Designing a minibinder against the PUA domain of ribosomal RNA large subunit methyltransferase I

The target was the PUA domain of ribosomal RNA large subunit methyltransferase I from Alteromonas mediterranea.

Target sequence: SAQVILQPSRDKSLRRKHPWVFESAVAELKGRARIGDTVDVFDDEGDWLGRGAYSPHSKIRVRMWTFKKDESIDNGFFLR

Starting binder: GISAFELMERLARLFDRAANRAERNGYSRKEIREEFRKMVKEFLSEIENEELDEKEKKKLEEYFEYLRDEFEYVGKELEKALKKQQ

All structures and binding effects described here were computed, and none was measured.

1. Asp16Gly was predicted to weaken binding sharply relative to the starting design, which remained the reference. Asp16, on binder helix 1, had hydrogen-bonded to target Ser58, and the variant could not be placed reliably on the target. Glycine has no side chain to make that bond and also destabilizes helices, so either effect could have contributed.

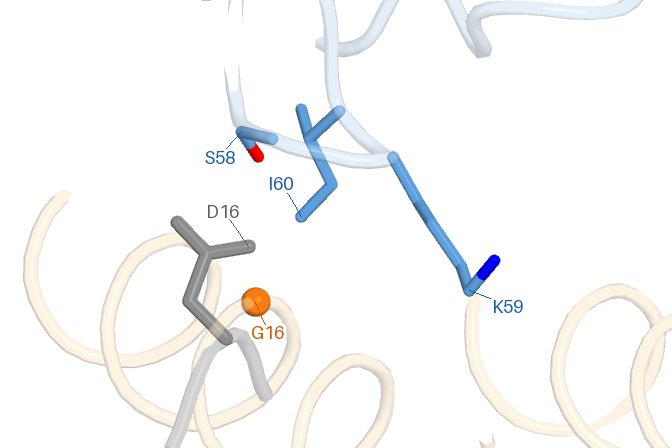
Asp16Gly overlaid on the reference pose near target Ser58, Lys59 and Ile60, with the old side chain gray, the new residue orange and target residues blue. Only one of the repeated predictions is pictured each time, with dashes for its possible hydrogen bonds; the text follows the consensus of the predictions, so the two can differ.

2. Met8Arg/Tyr66Thr greatly weakened predicted binding. Binder Met8 on helix 1 had rested against target Pro19 and Trp20, while binder Tyr66 on helix 3 had lain against target Arg16 and His18, hydrogen-bonding to the arginine. No dependable binding mode emerged. A charge beside nonpolar rings and the loss of the tyrosine's reach were both plausible costs.

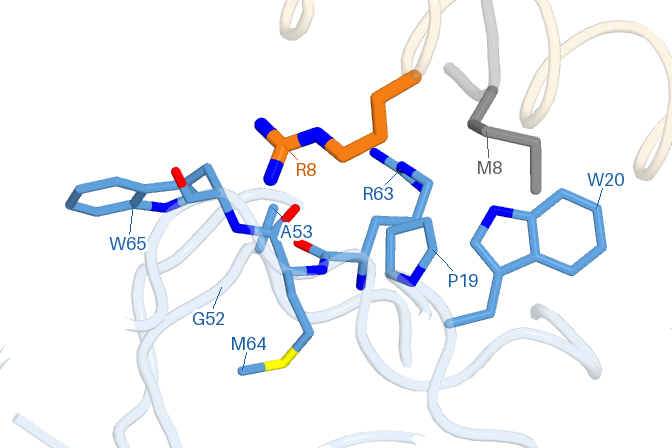
Met8Arg overlaid on the reference pose near target Pro19, Trp20 and Arg63.

3. With Phe5Ile/Phe15Tyr/Asp16Ser, binding was predicted to be much weaker. On binder helix 1, Phe5 had touched target Pro19 and Trp65, Phe15 had met target Trp20 and Ile60, and Asp16 had bonded to target Ser58. The variant's placement was uncertain, and the reshaped hydrophobic contacts could not be judged separately from the shortened polar side chain.

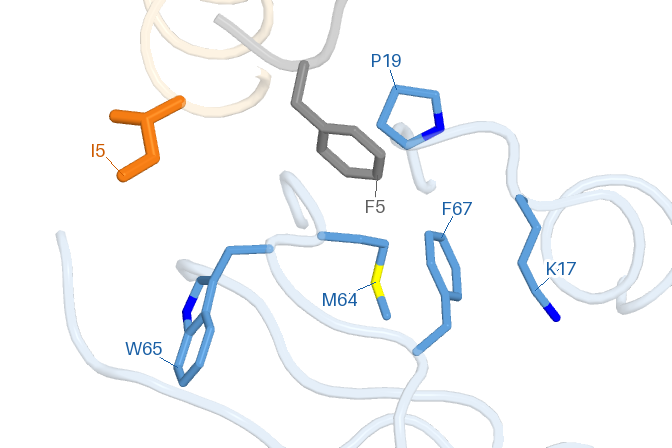
Phe5Ile overlaid on the reference pose near target Pro19 and Trp65.

4. Leu11Tyr/Tyr66Asp/Leu67Thr was also predicted to weaken binding severely. Binder Leu11 and Leu67 had approached target Trp20 from helices 1 and 3, with binder Tyr66 against target Arg16 and His18. No trustworthy complex resulted. Swapping one leucine for a bulkier residue and the other for a small polar one may have spoiled the fit around the tryptophan.

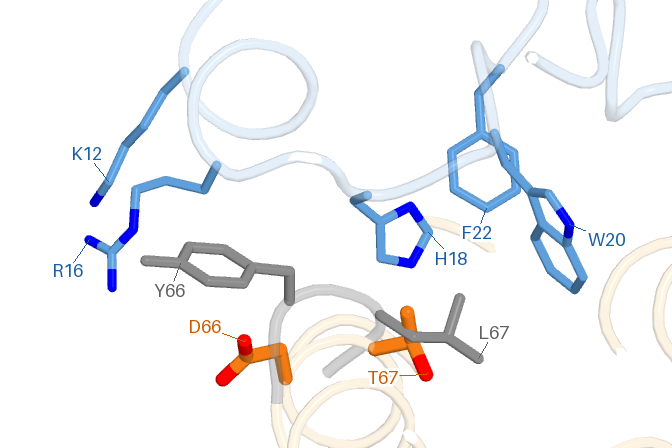
Tyr66Asp and Leu67Thr overlaid on the reference pose near target Arg16, His18 and Trp20.

5. Phe5Leu/Ala12Trp/Glu70Asp brought a large drop in predicted binding. Binder Ala12 had sat directly against target Trp20, and binder Glu70 on helix 3 had formed a salt bridge with target Arg10 while touching target Phe22. The new contacts could not be established. Crowding at position 12, a shorter acid at 70 and the missing ring at 5 were all possible causes.

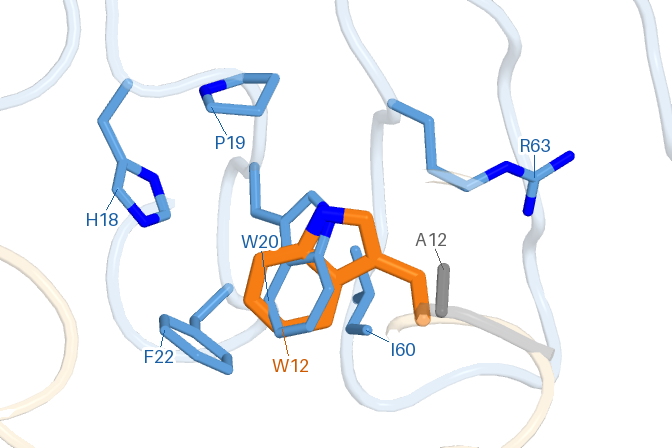
Ala12Trp overlaid on the reference pose near target Trp20, Ile60 and Arg63.

6. Leu67Met/Glu70Asp was predicted to weaken binding greatly. Both edits preserved chemical class, yet the binder no longer adopted a convincing pose. Aspartate is one methylene shorter than glutamate and may have reached target Arg10 poorly, while flexible methionine may have fitted target Trp20 less snugly than leucine.

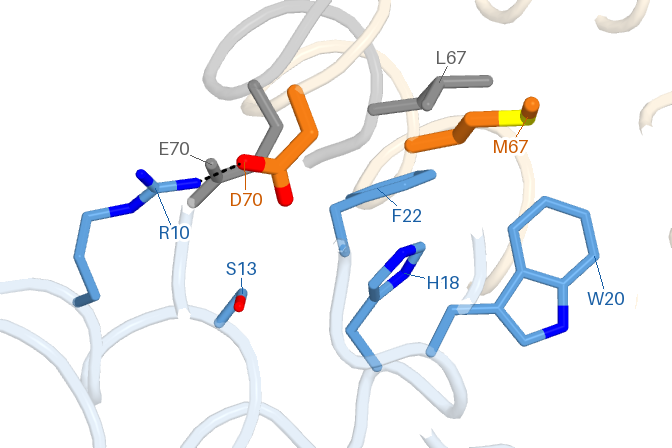
Leu67Met and Glu70Asp with target Arg10, Trp20 and Phe22.

7. For Phe15Met/Glu70Leu, the prediction was again much weaker binding, so the starting design stayed the reference. The binder lost the ring that had met target Trp20 and Ile60, together with the charge that had paired with target Arg10. The modelled complex was too uncertain to show what replaced those contacts.

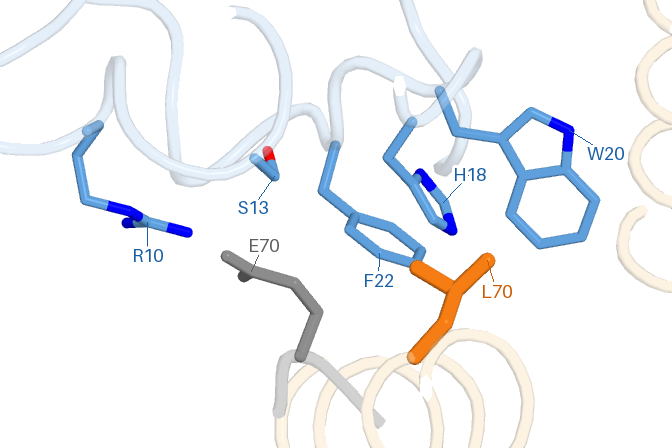
Glu70Leu overlaid on the reference pose near target Arg10 and Phe22.

8. Tyr63Thr was predicted to strengthen binding greatly, and this variant became the reference. On binder helix 3, Tyr63 had leaned on target His18 and Pro19, with a backbone hydrogen bond to His18. Threonine also hydrogen-bonded to His18 but lay against target Trp20, and the binder shifted. Binder Phe15 left Trp20 for target Phe22 and Lys59, binder Asp16 settled against target Ser58, and binder Phe5 lost target Pro19. Removing the bulky ring probably allowed a better overall fit.

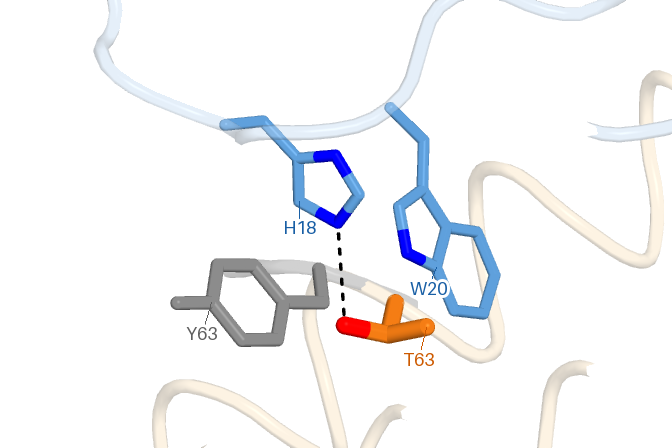
Tyr63Thr with target His18 and Trp20, the previous binder overlaid on the new pose.

9. Ala19Met/Leu82Lys strengthened predicted binding, and both edits were carried forward. Met19 on binder helix 1 touched target Lys59 as alanine had, perhaps covering more of the lysine's hydrocarbon stem. Binder position 82 on helix 3 had no persistent target contact before or after. Binder Glu23 also came near target Glu23, a potentially repulsive pairing. Neither edit was tested alone, so the gain belonged to the pair.

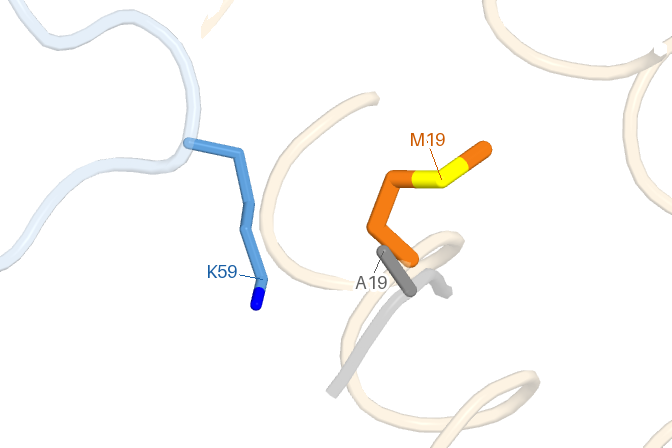
Ala19Met beside target Lys59.

10. Thr63Ser left predicted binding essentially unchanged and was not kept. In the current reference, binder Thr63 lay against target His18 and Trp20; serine hydrogen-bonded to the former and still touched the latter. Binder Tyr66 gained contact with target Phe22, while binder Ala12 lost target Trp20. The threonine's methyl group appeared dispensable.

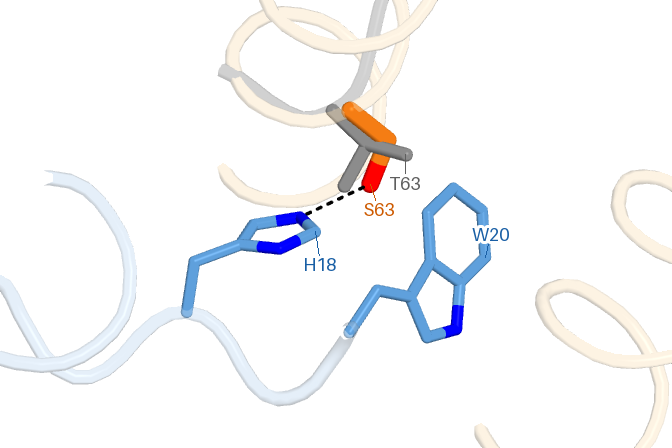
Thr63Ser beside target His18 and Trp20.

11. Glu9Arg/Leu11Phe/Lys55Asn was predicted to weaken binding substantially. Glu9 on binder helix 1 had formed a salt bridge with target Arg63, whereas arginine found no lasting partner. Binder Phe11 retained the leucine's contact with target Trp20, but binder Ala12 lost its own. Binder position 55 made no stable contact either way. Charge reversal was a likely contributor, although the larger ring could also have disturbed the fit.

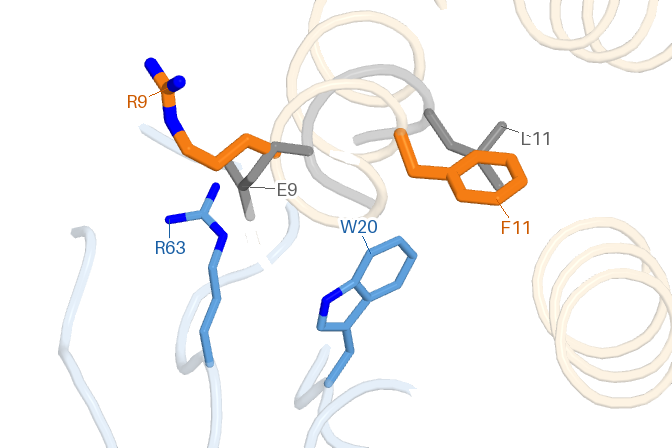
Glu9Arg and Leu11Phe with target Arg63 and Trp20.

12. Phe5Gln/Glu70Trp made predicted binding far weaker. In the reference, binder Phe5 touched target Phe78, and binder Glu70 paired with target Arg10, lay against target Phe22 and hydrogen-bonded to target Ser24. The variant had no well-defined placement. A large neutral ring seemed a poor substitute for that acid, though the glutamine's share was unknown.

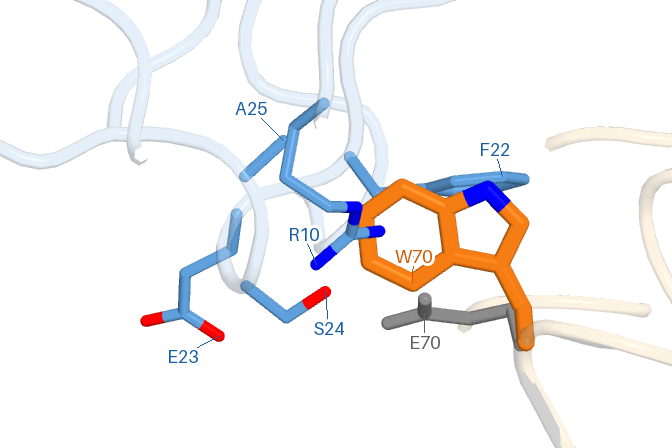
Glu70Trp overlaid on the reference pose near target Arg10, Phe22 and Ser24.

13. Asp16Leu/Lys59Gln/Tyr66Asp was predicted to weaken binding steeply. Binder Leu16 touched target Lys59 and Ile60 but gave up the aspartate's hydrogen bonds to target Ser58 and the target Lys59 backbone. Binder position 66 traded contact with target Ser13 and His18 for a salt bridge to target Arg16, and binder position 59 still only grazed the surface. Target His18 gained a hydrogen bond with binder Glu62 but lost binder Thr63. The new polar contacts apparently could not offset the losses.

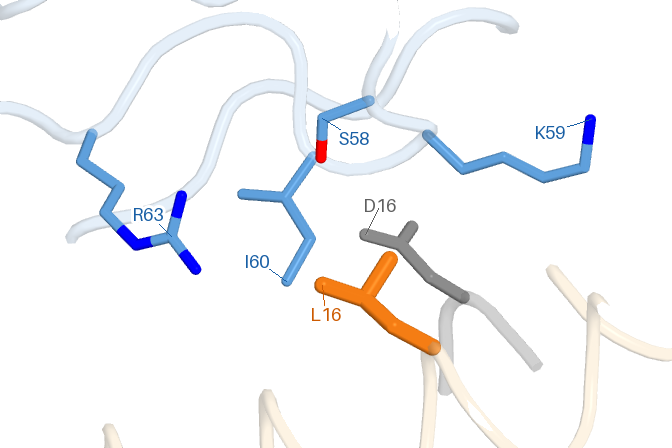
Asp16Leu beside target Ser58, Lys59 and Ile60.

14. Glu23Asp/Leu67Ile made no appreciable difference to predicted binding, and the reference stood. Asp23 on binder helix 1 kept the glutamate's salt bridge with target Lys59 while avoiding the close approach to target Glu23. Binder Ile67 kept target Trp20 but lost target Phe22. Reduced repulsion may have balanced poorer packing, or both effects may have been minor.

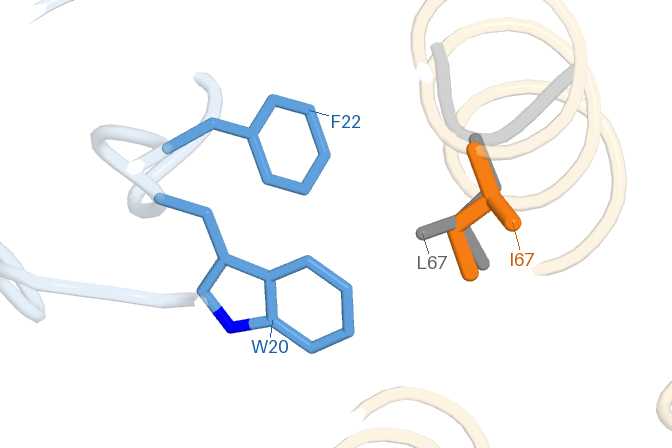
Leu67Ile beside target Trp20 and Phe22.

15. With Leu11Arg/Leu67His, predicted binding weakened drastically. Both binder leucines had contacted target Trp20, and Leu67 had also reached target Phe22. No reliable arrangement was found for the variant. Charged or polar groups were probably ill suited to covering this aromatic patch, where burial would cost them their contact with water.

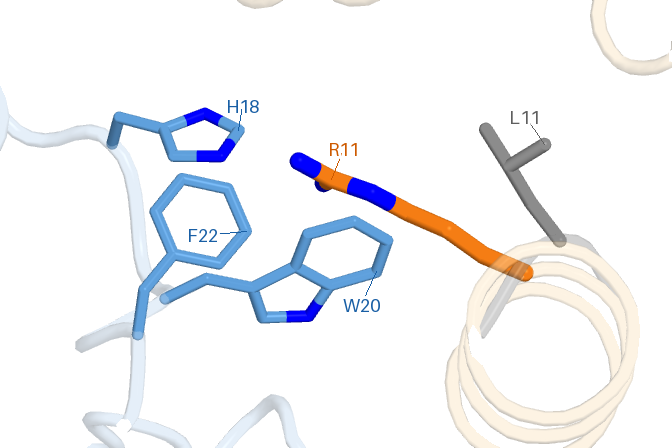
Leu11Arg overlaid on the reference pose near target His18, Trp20 and Phe22.

16. Glu70Ile was predicted to weaken binding greatly. This edit alone left the binder without a credible pose. Isoleucine could in principle touch target Phe22, but it could replace neither the salt bridge to target Arg10 nor the hydrogen bond to target Ser24. That suggested a need for the carboxylate, consistent with the losses in every earlier variant that replaced Glu70, provided its reach also mattered.

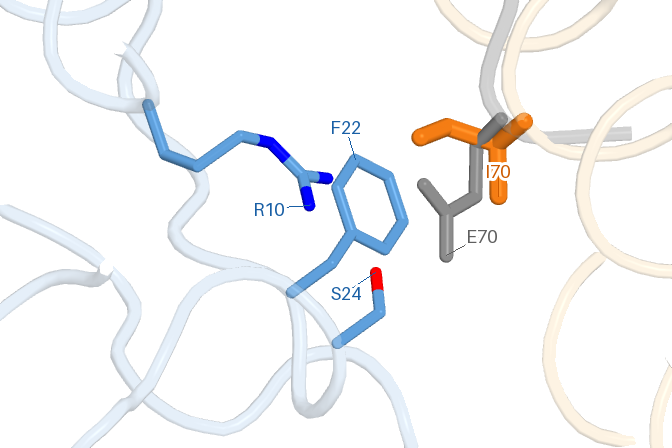
Glu70Ile with target Arg10, Phe22 and Ser24.

17. Glu62Phe/Thr63Ser/Tyr66Val was predicted to strengthen binding and became the reference. On binder helix 3, Glu62 had lacked a consistent partner, whereas phenylalanine lay against target Arg16 and His18, whose flat groups suit an aromatic ring. Binder Ser63 hydrogen-bonded to His18 and no longer touched target Trp20. Binder Val66 kept His18 and exchanged target Ser13 for target Phe22, while binder Tyr73 gained target Arg10. Since Thr63Ser alone had been neutral, the gain probably involved one or both of the other edits.

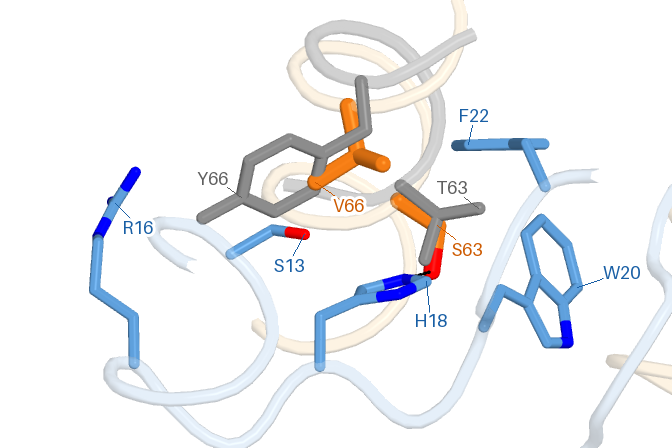
Thr63Ser and Tyr66Val with target Arg16, His18, Trp20 and Phe22.

18. Asn20Glu was predicted to leave binding about the same and was not adopted. Asn20 on binder helix 1 had only brushed target Lys59, and glutamate formed no lasting contact despite its complementary charge. Binder Tyr73 lost its contact with target Arg10, with no evident net cost.

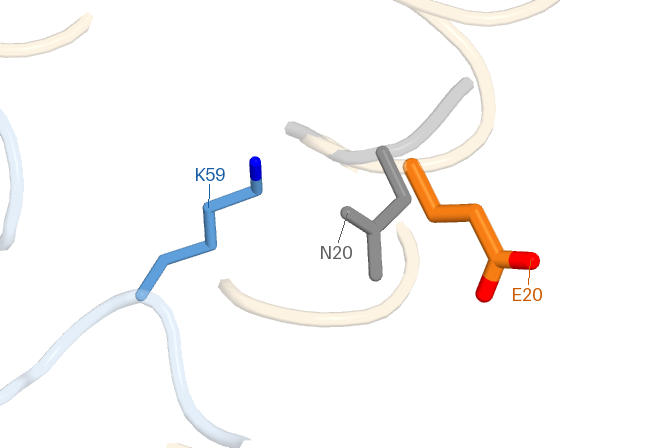
Asn20Glu near target Lys59.

The best design overall was variant 17, which carried Ala19Met/Glu62Phe/Tyr63Ser/Tyr66Val/Leu82Lys and was predicted to bind far more strongly than the start.

Final binder: GISAFELMERLARLFDRAMNRAERNGYSRKEIREEFRKMVKEFLSEIENEELDEKEKKKLEFSFEVLRDEFEYVGKELEKAKKKQQ

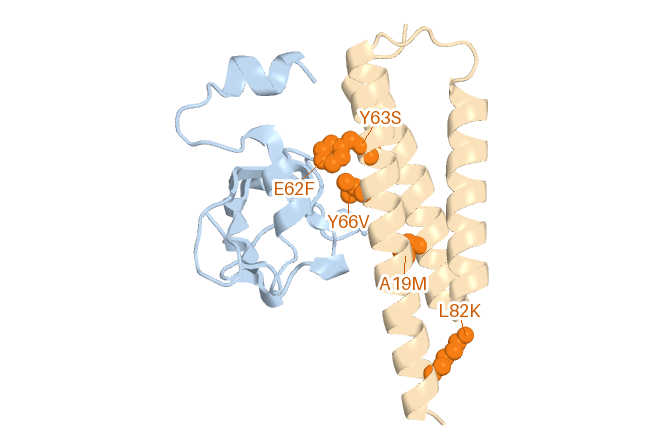
The final complex, with the target pale blue, the binder pale orange and side chains that differ from the start as orange spheres.

The predictions favored a binder that covered target Pro19, Trp20 and Phe22 with nonpolar side chains from two helices. Binder Met8, Leu11, Ala12 and Leu67 surrounded the tryptophan, while binder Phe15, Val66 and Leu67 met the phenylalanine. Around this core they favored acids at specific binder positions: Glu70 for target Arg10 and Ser24, Asp16 for target Ser58 and the Lys59 backbone, and Glu9 for target Arg63. Single edits supported Glu70 and Asp16, whereas the case for Glu9 rested on a combined variant.

Beside target His18, the predictions preferred a small hydroxyl-bearing residue at binder position 63, with threonine far ahead of tyrosine and serine about equal to threonine. Binder Phe62 against target Arg16 and His18, binder Val66, and binder Met19 against target Lys59 all belonged to favorable combinations, though none was assessed alone.

The changes to avoid, by these predictions, were removing the acids at binder positions 16 and 70 and placing tyrosine's bulk at 63. Less certainly, because the edits came in groups, they also disfavored shortening Glu70, reversing the charge at 9, and putting polar or oversized side chains against target Trp20.